# Fitting a helical minibinder to a pentapeptide repeat protein

How can a binder cover exposed hydrophobic side chains while also satisfying the charged and polar groups beside them? That is the problem at this site on a pentapeptide repeat-containing protein from Streptomyces racemochromogenes.

Target sequence: MLHAVARGAVLRGARMPGADLYRAHLEAAVLDEADLTGASLVKAELDGASLRGARLDGADFGSVEMYDVDAREASLDAVDLRGADLSDASVAQTFMQVVLDDRTVVDGLTGTVFGPAVVVDAEGRRELSGADLESWLNSKGAKVRVLPS

Starting minibinder, 79 residues: SLVKEVKAKGPKIFFKEFKAVMEKEDKKFEKELKREGKEWSEEADDEMRERVFVDFAAKFNKRLNAKVEKARKIDEARQ

The two are predicted to dock like this:
């Protein structure tokens, strides 16, 4: 089975709704304003990529590698981030309505965002927003501000 | 339920409206830099975007919460 390889590709505004990008190699790719609505990026490698203003609604980012990704102003409604590595990523200026779990790495994550997000952990499946979401994220090493809902 | 429908639409409306606001603010910021004889910088751009976001988000959140509460009353009446 072949996985897509597009390291450093310039795909600004690319239309890829529902795309199968499972284990794709997209390191340092420029995906600004791309349409990835409903795409599967499970286990994809996006380190250093740019997703500024991208449409990611309903996408599956499970176990994705997103070190140092710039996702500011991206649309993140119903995005699955369970198991994702978001170390040093930026998600500012958006609704961050995502699914997170204990495996999601948020060390160094920055941004001012809205919730709510769904957290799946030992306490079950919970919806967190505002200060509760901010505390959850920042207790895990993030540097985010979550505006009140 | 109507509450669920209103909440589900919020992020899409936010994304569309905020994108439009930022397009206007980008142009305004560029004109201000030229008027003042200043060069563009990433730091100044980031500060402008954060200020615009925080202001827009506060107003949007008030509007969304009002719609959710209205929807809640309708859902309760249909119980």
């Amino acid at each position: 089975m072949l996985h897509a390889v597009a390291r450093g590709a310039v795909l600004r505004g690319a239309r890829m709704p529902g795309a199968d990008l499972y284990r794709a190699h997209l390191e340092a790719a420029v995906l600004d304003e791309a349409d990835l609505t409903g795409a599967s990026l499970v286990k994809a490698e996006l380190d250093g990529a740019s997703l500024r203003g991208a449409r990611l609604d309903g996408a599956d980012f499970g176990s994705v590698e997103m070190y140092d990704v710039d996702a500011r102003e991206a649309s993140l409604d119903a995005v699955d981030l369970r198991g994702a590595d978001l170390s040093d990523a930026s998600v500012a200026q958006t609704f961050m309505q995502v699914v997170l779990d204990d495996r999601t790495v948020v060390d160094g994550l920055t941004g001012t965002v809205f919730g709510p997000a769904v957290v799946v952990d030992a306490e079950g499946r919970r919806e967190l927003s505002g200060a509760d979401l901010e505390s959850w994220l920042n207790s895990k090493g993030a540097k985010v501000r979550v505006l009140p809902s | 339920s109507l509450v669920k429908e209103v909440k589900a639409k919020g992020p899409k409306i936010f994304f569309k409206e905020f994108k439009a606001v930022m397009e206007k603010e980008d142009k305004k910021f560029e004109k201000e830099l030229k008027r003042e004889g200043k060069e563009w910088s990433e730091e100044a751009d980031d500060e402008m975007r954060e200020r615009v976001f925080v202001d827009f988000a506060a107003k949007f959140n008030k509007r969304l919460n009002a719609k959710v509460e209205k929807a809640r009353k309708i859902d309760e009446a249909r119980q």

The target's F95, F114 and L147 offer nonpolar surface, Q93 and T112 offer hydrogen bonds, and loops carry R52, R72 and E73. The binder meets them with helices 1 and 2. Every structure and binding effect described here is computed, not measured. Each variant is made from, and compared with, the best design so far, called the current lead.

## Helix 2 across the charged and nonpolar patches

What does R49A/A57K do? On helix 2, R49 forms a salt bridge with target E73 near the like-charged target R52, and A57 rests on target F114.

Result: The variant comes out behind in the prediction, with no reliable placement on the target. A lost salt bridge or a charge against an aromatic ring could be responsible.

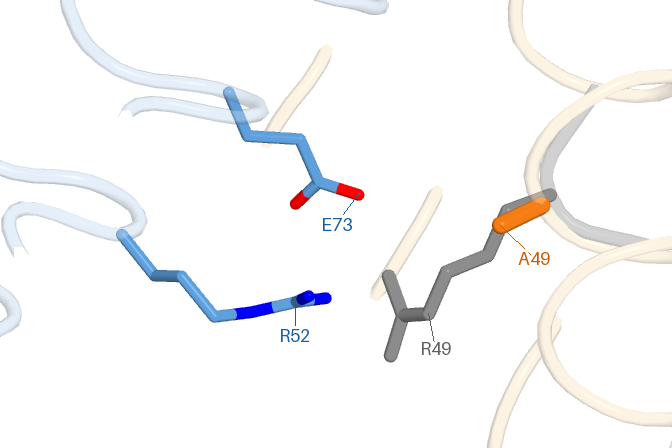
Binder R49A near target R52 and E73, overlaid on the earlier pose, with the old side chain gray, the new one orange and target residues blue. Here and below, any dashes link polar atoms that lie close in one sampled model; the text goes by what most predictions agree on, which may be fewer bonds.

What about A20E/D46E? A20 on helix 1 has no lasting target contact, while D46 on helix 2 pairs with target R72.

Result: The modelled interface improves, and this becomes the current lead. E46 keeps the salt bridge and adds a hydrogen bond to target Q93, while binder F53 gains contact with target T94. Glutamate's longer reach may help, though neither replacement is tested alone.

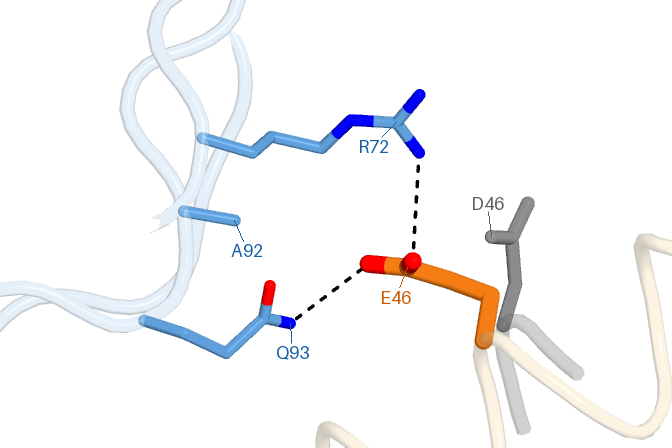
Binder D46E with target R72, A92 and Q93.

How does A57V fare, enlarging the alanine that lies against target F114?

Result: It is predicted to boost binding greatly and is carried forward. V57 touches both F114 and L147 of the target. Binder F53 now reaches F114 too, and binder N61 hydrogen-bonds to the backbone of target P148. Valine probably fills a nonpolar gap left by alanine.

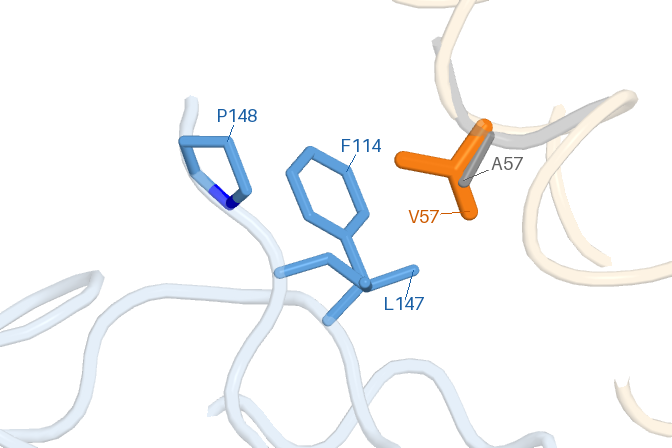
Binder A57V with target F114, L147 and P148.

## The binder's aromatic contacts

What follows from F53E? This helix 2 ring lies across target Q93, T94, T112, V113, F114 and L147.

Result: The variant is expected to be a far weaker binder, and no dependable pose emerges. A carboxylate is costly to remove from water and probably cannot replace the ring's broad packing.

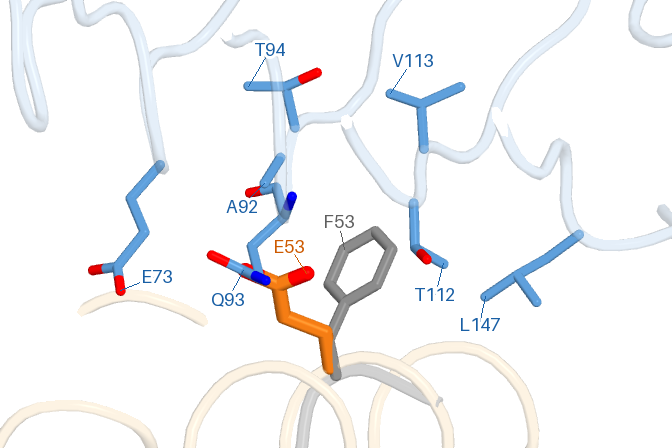
Binder F53E overlaid on the earlier pose, near target Q93, T112, V113 and L147.

And F18D, where the helix 1 ring leans on target E73 and Q93?

Result: The modelled interface deteriorates sharply. D18 holds no steady contact, binder P11 loses target D77 and F95, and binder F14 loses F95. Instead, binder K12 pairs with D77, and binder F53 and F56 meet F95. Lost packing and repulsion from target E73 may shift helix 1.

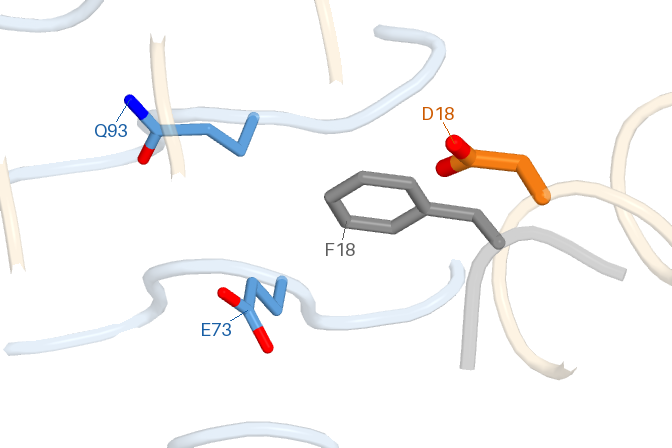
Binder F18D with target E73 and Q93.

What happens with E42D/F53E? In the current lead, E42 on helix 2 forms a salt bridge with target R72, and F53 covers the target's strands.

Result: The pair falls far behind in the prediction and has no convincing pose. F53E alone does likewise, so little can be learned about E42D.

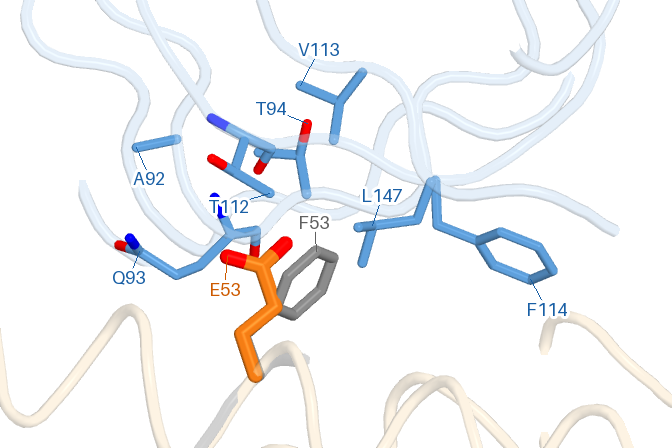
Binder F53E overlaid on the earlier pose, near target Q93, T112, F114 and L147.

How does P11H/F53N compare? P11 on helix 1 touches target D77 and F95, while F53 spans the patch around target V113.

Result: Binding is predicted to diminish greatly, and the binder's position becomes uncertain. Small, polar asparagine probably leaves the patch poorly covered, though histidine may also disturb helix 1.

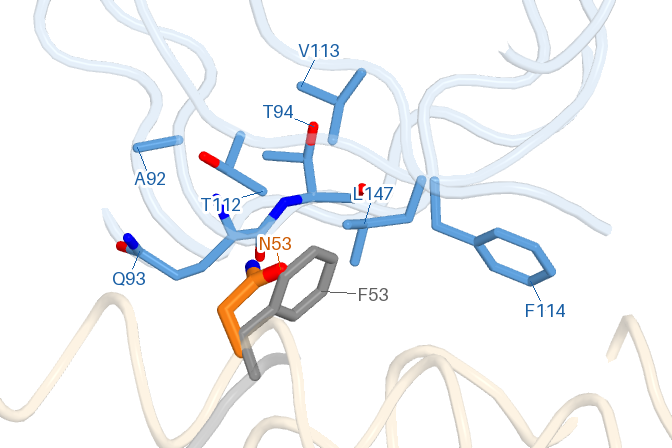
Binder F53N overlaid on the earlier pose, near target Q93, T112, V113 and F114.

What of F53L/N61S? Along with the ring on the target's strands, this replaces N61 on helix 2, which touches target F114 and S149 and bonds to the backbone of target P148.

Result: A much weaker binder is expected, with no settled pose. Hydrophobicity alone may not substitute for a flat ring, but the loss of N61 could also account for this.

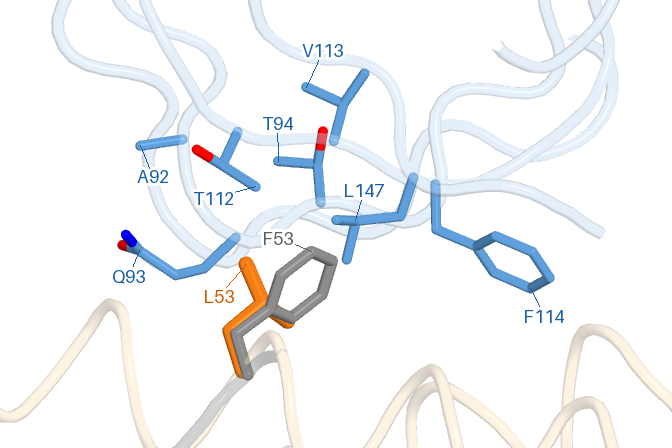
Binder F53L overlaid on the earlier pose, near target T94, V113, F114 and L147.

## Polar contacts and the margins of helix 1

What does shortening helix 2 side chains with E46S/E50T do? E46 engages target R72 and Q93. E50 rests against and hydrogen-bonds to target T112, and pairs with target R145.

Result: The variant comes out behind in the prediction. S46 has no stable partner, and T50 bonds to target Q93 instead. The shorter, neutral side chains seem unable to reach the former partners, though their effects cannot be separated.

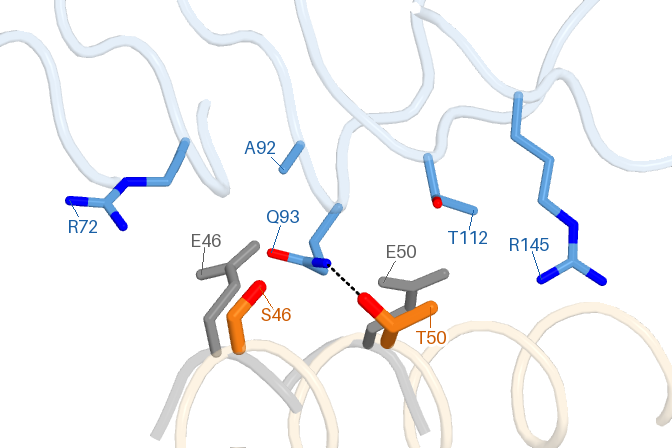
Binder E46S/E50T with target R72, Q93, T112 and R145.

How about I13E, at a helix 1 position without steady target contact?

Result: Predicted binding is essentially unchanged, and the current lead keeps I13. E13 finds no partner either, which probably explains the indifference.

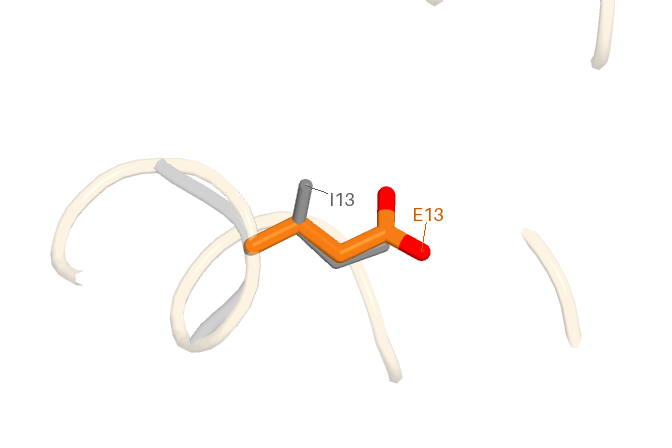
Binder I13E, with no target residue close enough to draw.

What comes of K19Y/K31A on helix 1? K19 only grazes target E33, and K31 makes no lasting contact.

Result: The modelled interface deteriorates. Neither new residue engages the target steadily. Binder M22 gains contact with target E73 as binder F18 loses it, and binder F53 leaves target F114, suggesting an indirect disturbance of the aromatic packing.

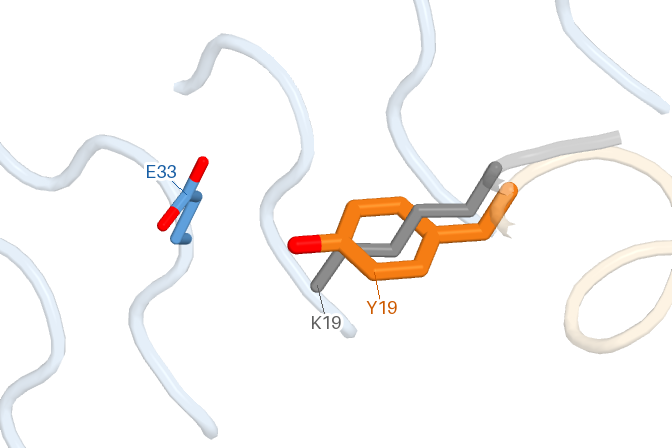
Binder K19Y with target E33.

What does G10A/E50Q bring? G10 on helix 1 has no steady partner, while E50 contacts target T112 and R145.

Result: The pair is predicted to boost binding and joins the current lead. A10 brushes target F95, and Q50 keeps the packing and hydrogen bond with T112 without the salt bridge. Binder N61 moves its hydrogen bond from the backbone of target P148 to that of S149. Alanine may steady the helix, or glutamine may be easier to bury; neither is isolated.

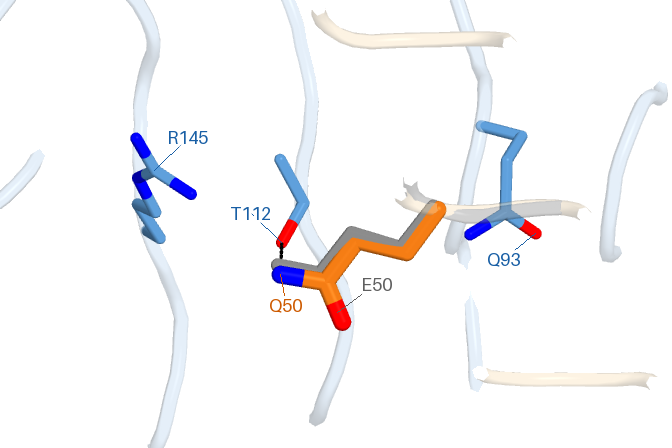
Binder E50Q with target Q93, T112 and R145.

## Around the target's R72 and E73 loop

How does E46Y/R49Q fare? E46 holds target R72 and Q93, and R49 pairs with target E73.

Result: It comes out far behind in the prediction, lacking a trustworthy pose. Neither new side chain can form a salt bridge, and tyrosine's bulk may add to the cost.

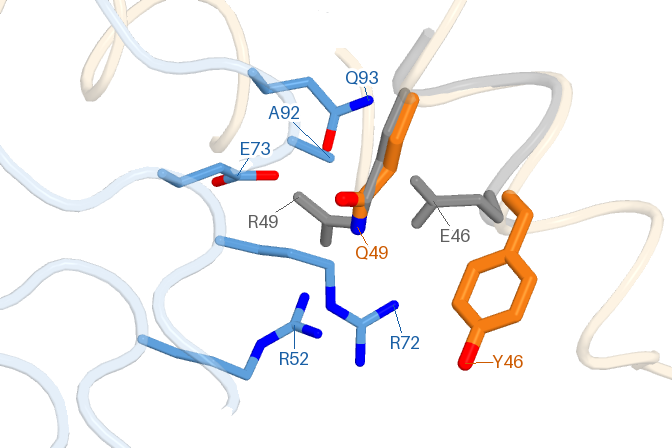
Binder E46Y/R49Q overlaid on the earlier pose, near target R52, R72, E73 and Q93.

What does K19Y do by itself, replacing the lysine that skims target E33?

Result: Binding is predicted to diminish greatly. Y19 hydrogen-bonds to the backbone of target E73 and S75, but binder F15 trades target R55 for F95, and binder F18 loses E73. Both variants with Y19 lose that last contact, so tyrosine may unsettle the neighbouring ring.

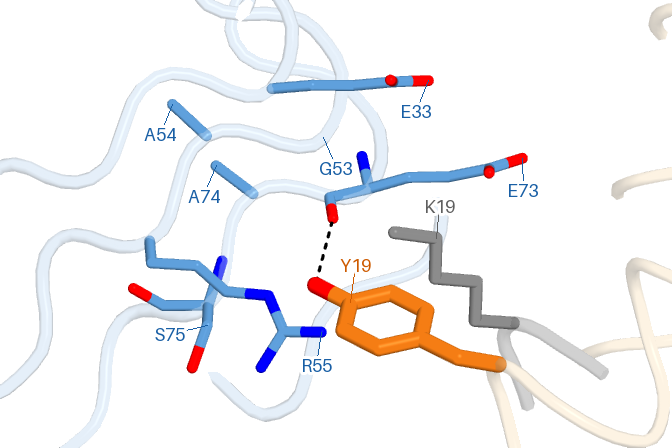
Binder K19Y with target E33, R55, E73 and S75.

And E46A/R49H, at the positions that pair with target R72 and E73?

Result: The modelled interface deteriorates severely. A46 has no steady contact, H49 hydrogen-bonds to target E73, and binder K19 gains a salt bridge with target E33. These apparently do not make up for the original charge pairs.

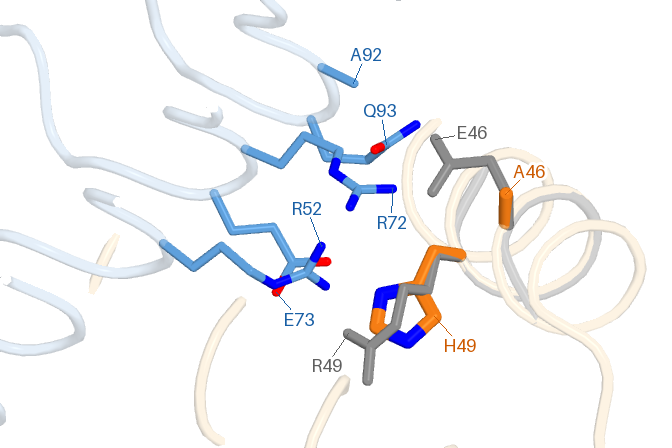
Binder E46A/R49H with target R52, R72, E73 and Q93.

What is the effect of F15M/E46R? F15 on helix 1 sits against target R55, A74 and S75, and E46 meets target R72 and Q93.

Result: This is expected to be a far weaker binder, and it cannot be placed with confidence. Arginine probably repels target R72, while methionine may cover the loops less well than a ring.

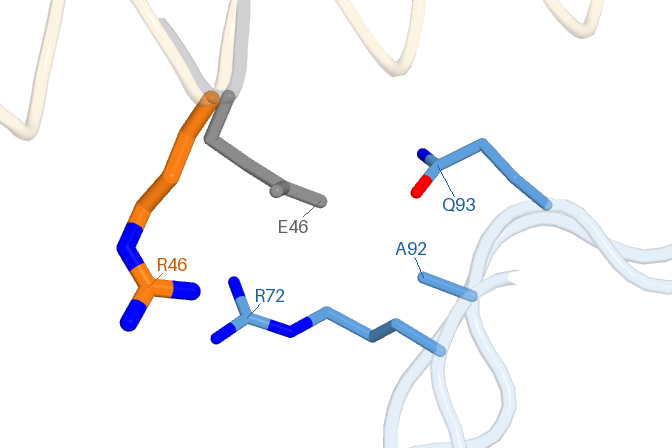
Binder E46R overlaid on the earlier pose, near target R72, A92 and Q93.

## Nonpolar and charged contacts along the helices

What happens with V57L, given that valine nestles against target F114 and L147?

Result: The variant lands far behind in the prediction, with no well-defined pose. Leucine is also nonpolar, so shape is the likely cause: a space that alanine underfills may be too tight for leucine.

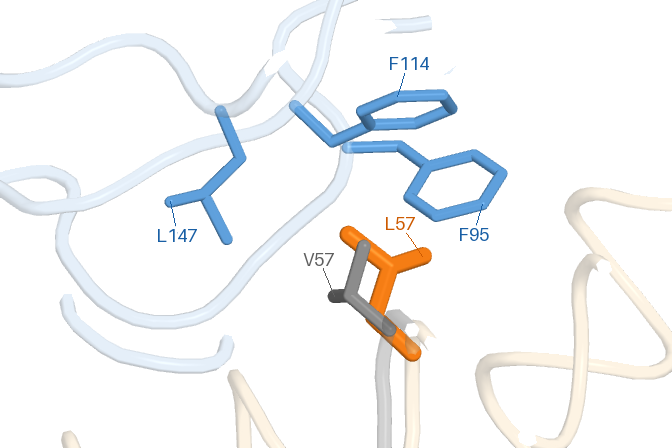
Binder V57L with target F95, F114 and L147.

How does K12L/E46T compare? K12 on helix 1 has no persistent target contact, while E46 bonds to target R72 and Q93.

Result: Predicted binding diminishes steeply, and no reliable pose is found. Threonine lacks glutamate's charge and reach, a plausible cause, although K12L may contribute.

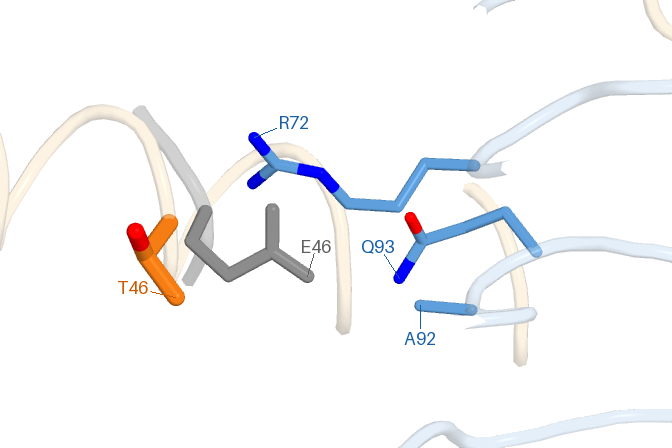
Binder E46T overlaid on the earlier pose, near target R72, A92 and Q93.

## The whole interface

The best design carries G10A/A20E/D46E/E50Q/A57V. It comes out far ahead of the start in the prediction, with a confidently modelled interface.

Its sequence: SLVKEVKAKAPKIFFKEFKEVMEKEDKKFEKELKREGKEWSEEADEEMRQRVFVDFVAKFNKRLNAKVEKARKIDEARQ

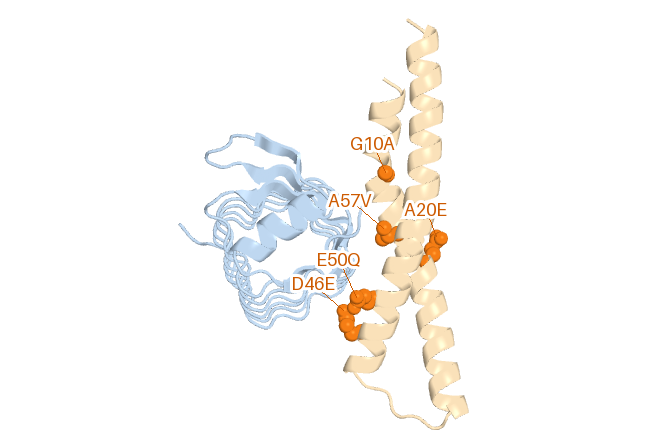
The whole final complex, with the target pale blue, the binder pale orange and side chains that differ from the start as orange spheres.

What does this target want from a binder? The predictions favor closely fitted nonpolar side chains: phenylalanine at binder position 53 across the target's strands, valine at 57 against target F114 and L147, and phenylalanine at 18 against target E73 and Q93. Single replacements support each of these. Binder P11, F14, F15, V54 and N61 extend the packing, though their individual contributions are untested.

Among polar contacts, the predictions favor glutamate at binder position 46 for target R72 and Q93, arginine at 49 for target E73, and glutamine at 50 for target T112. That evidence comes from paired replacements and is less certain.

They argue against acids in place of binder F18 or F53, leucine at 57, tyrosine at 19 even when it adds hydrogen bonds, and combinations that give up the salt bridges at 46 or 49.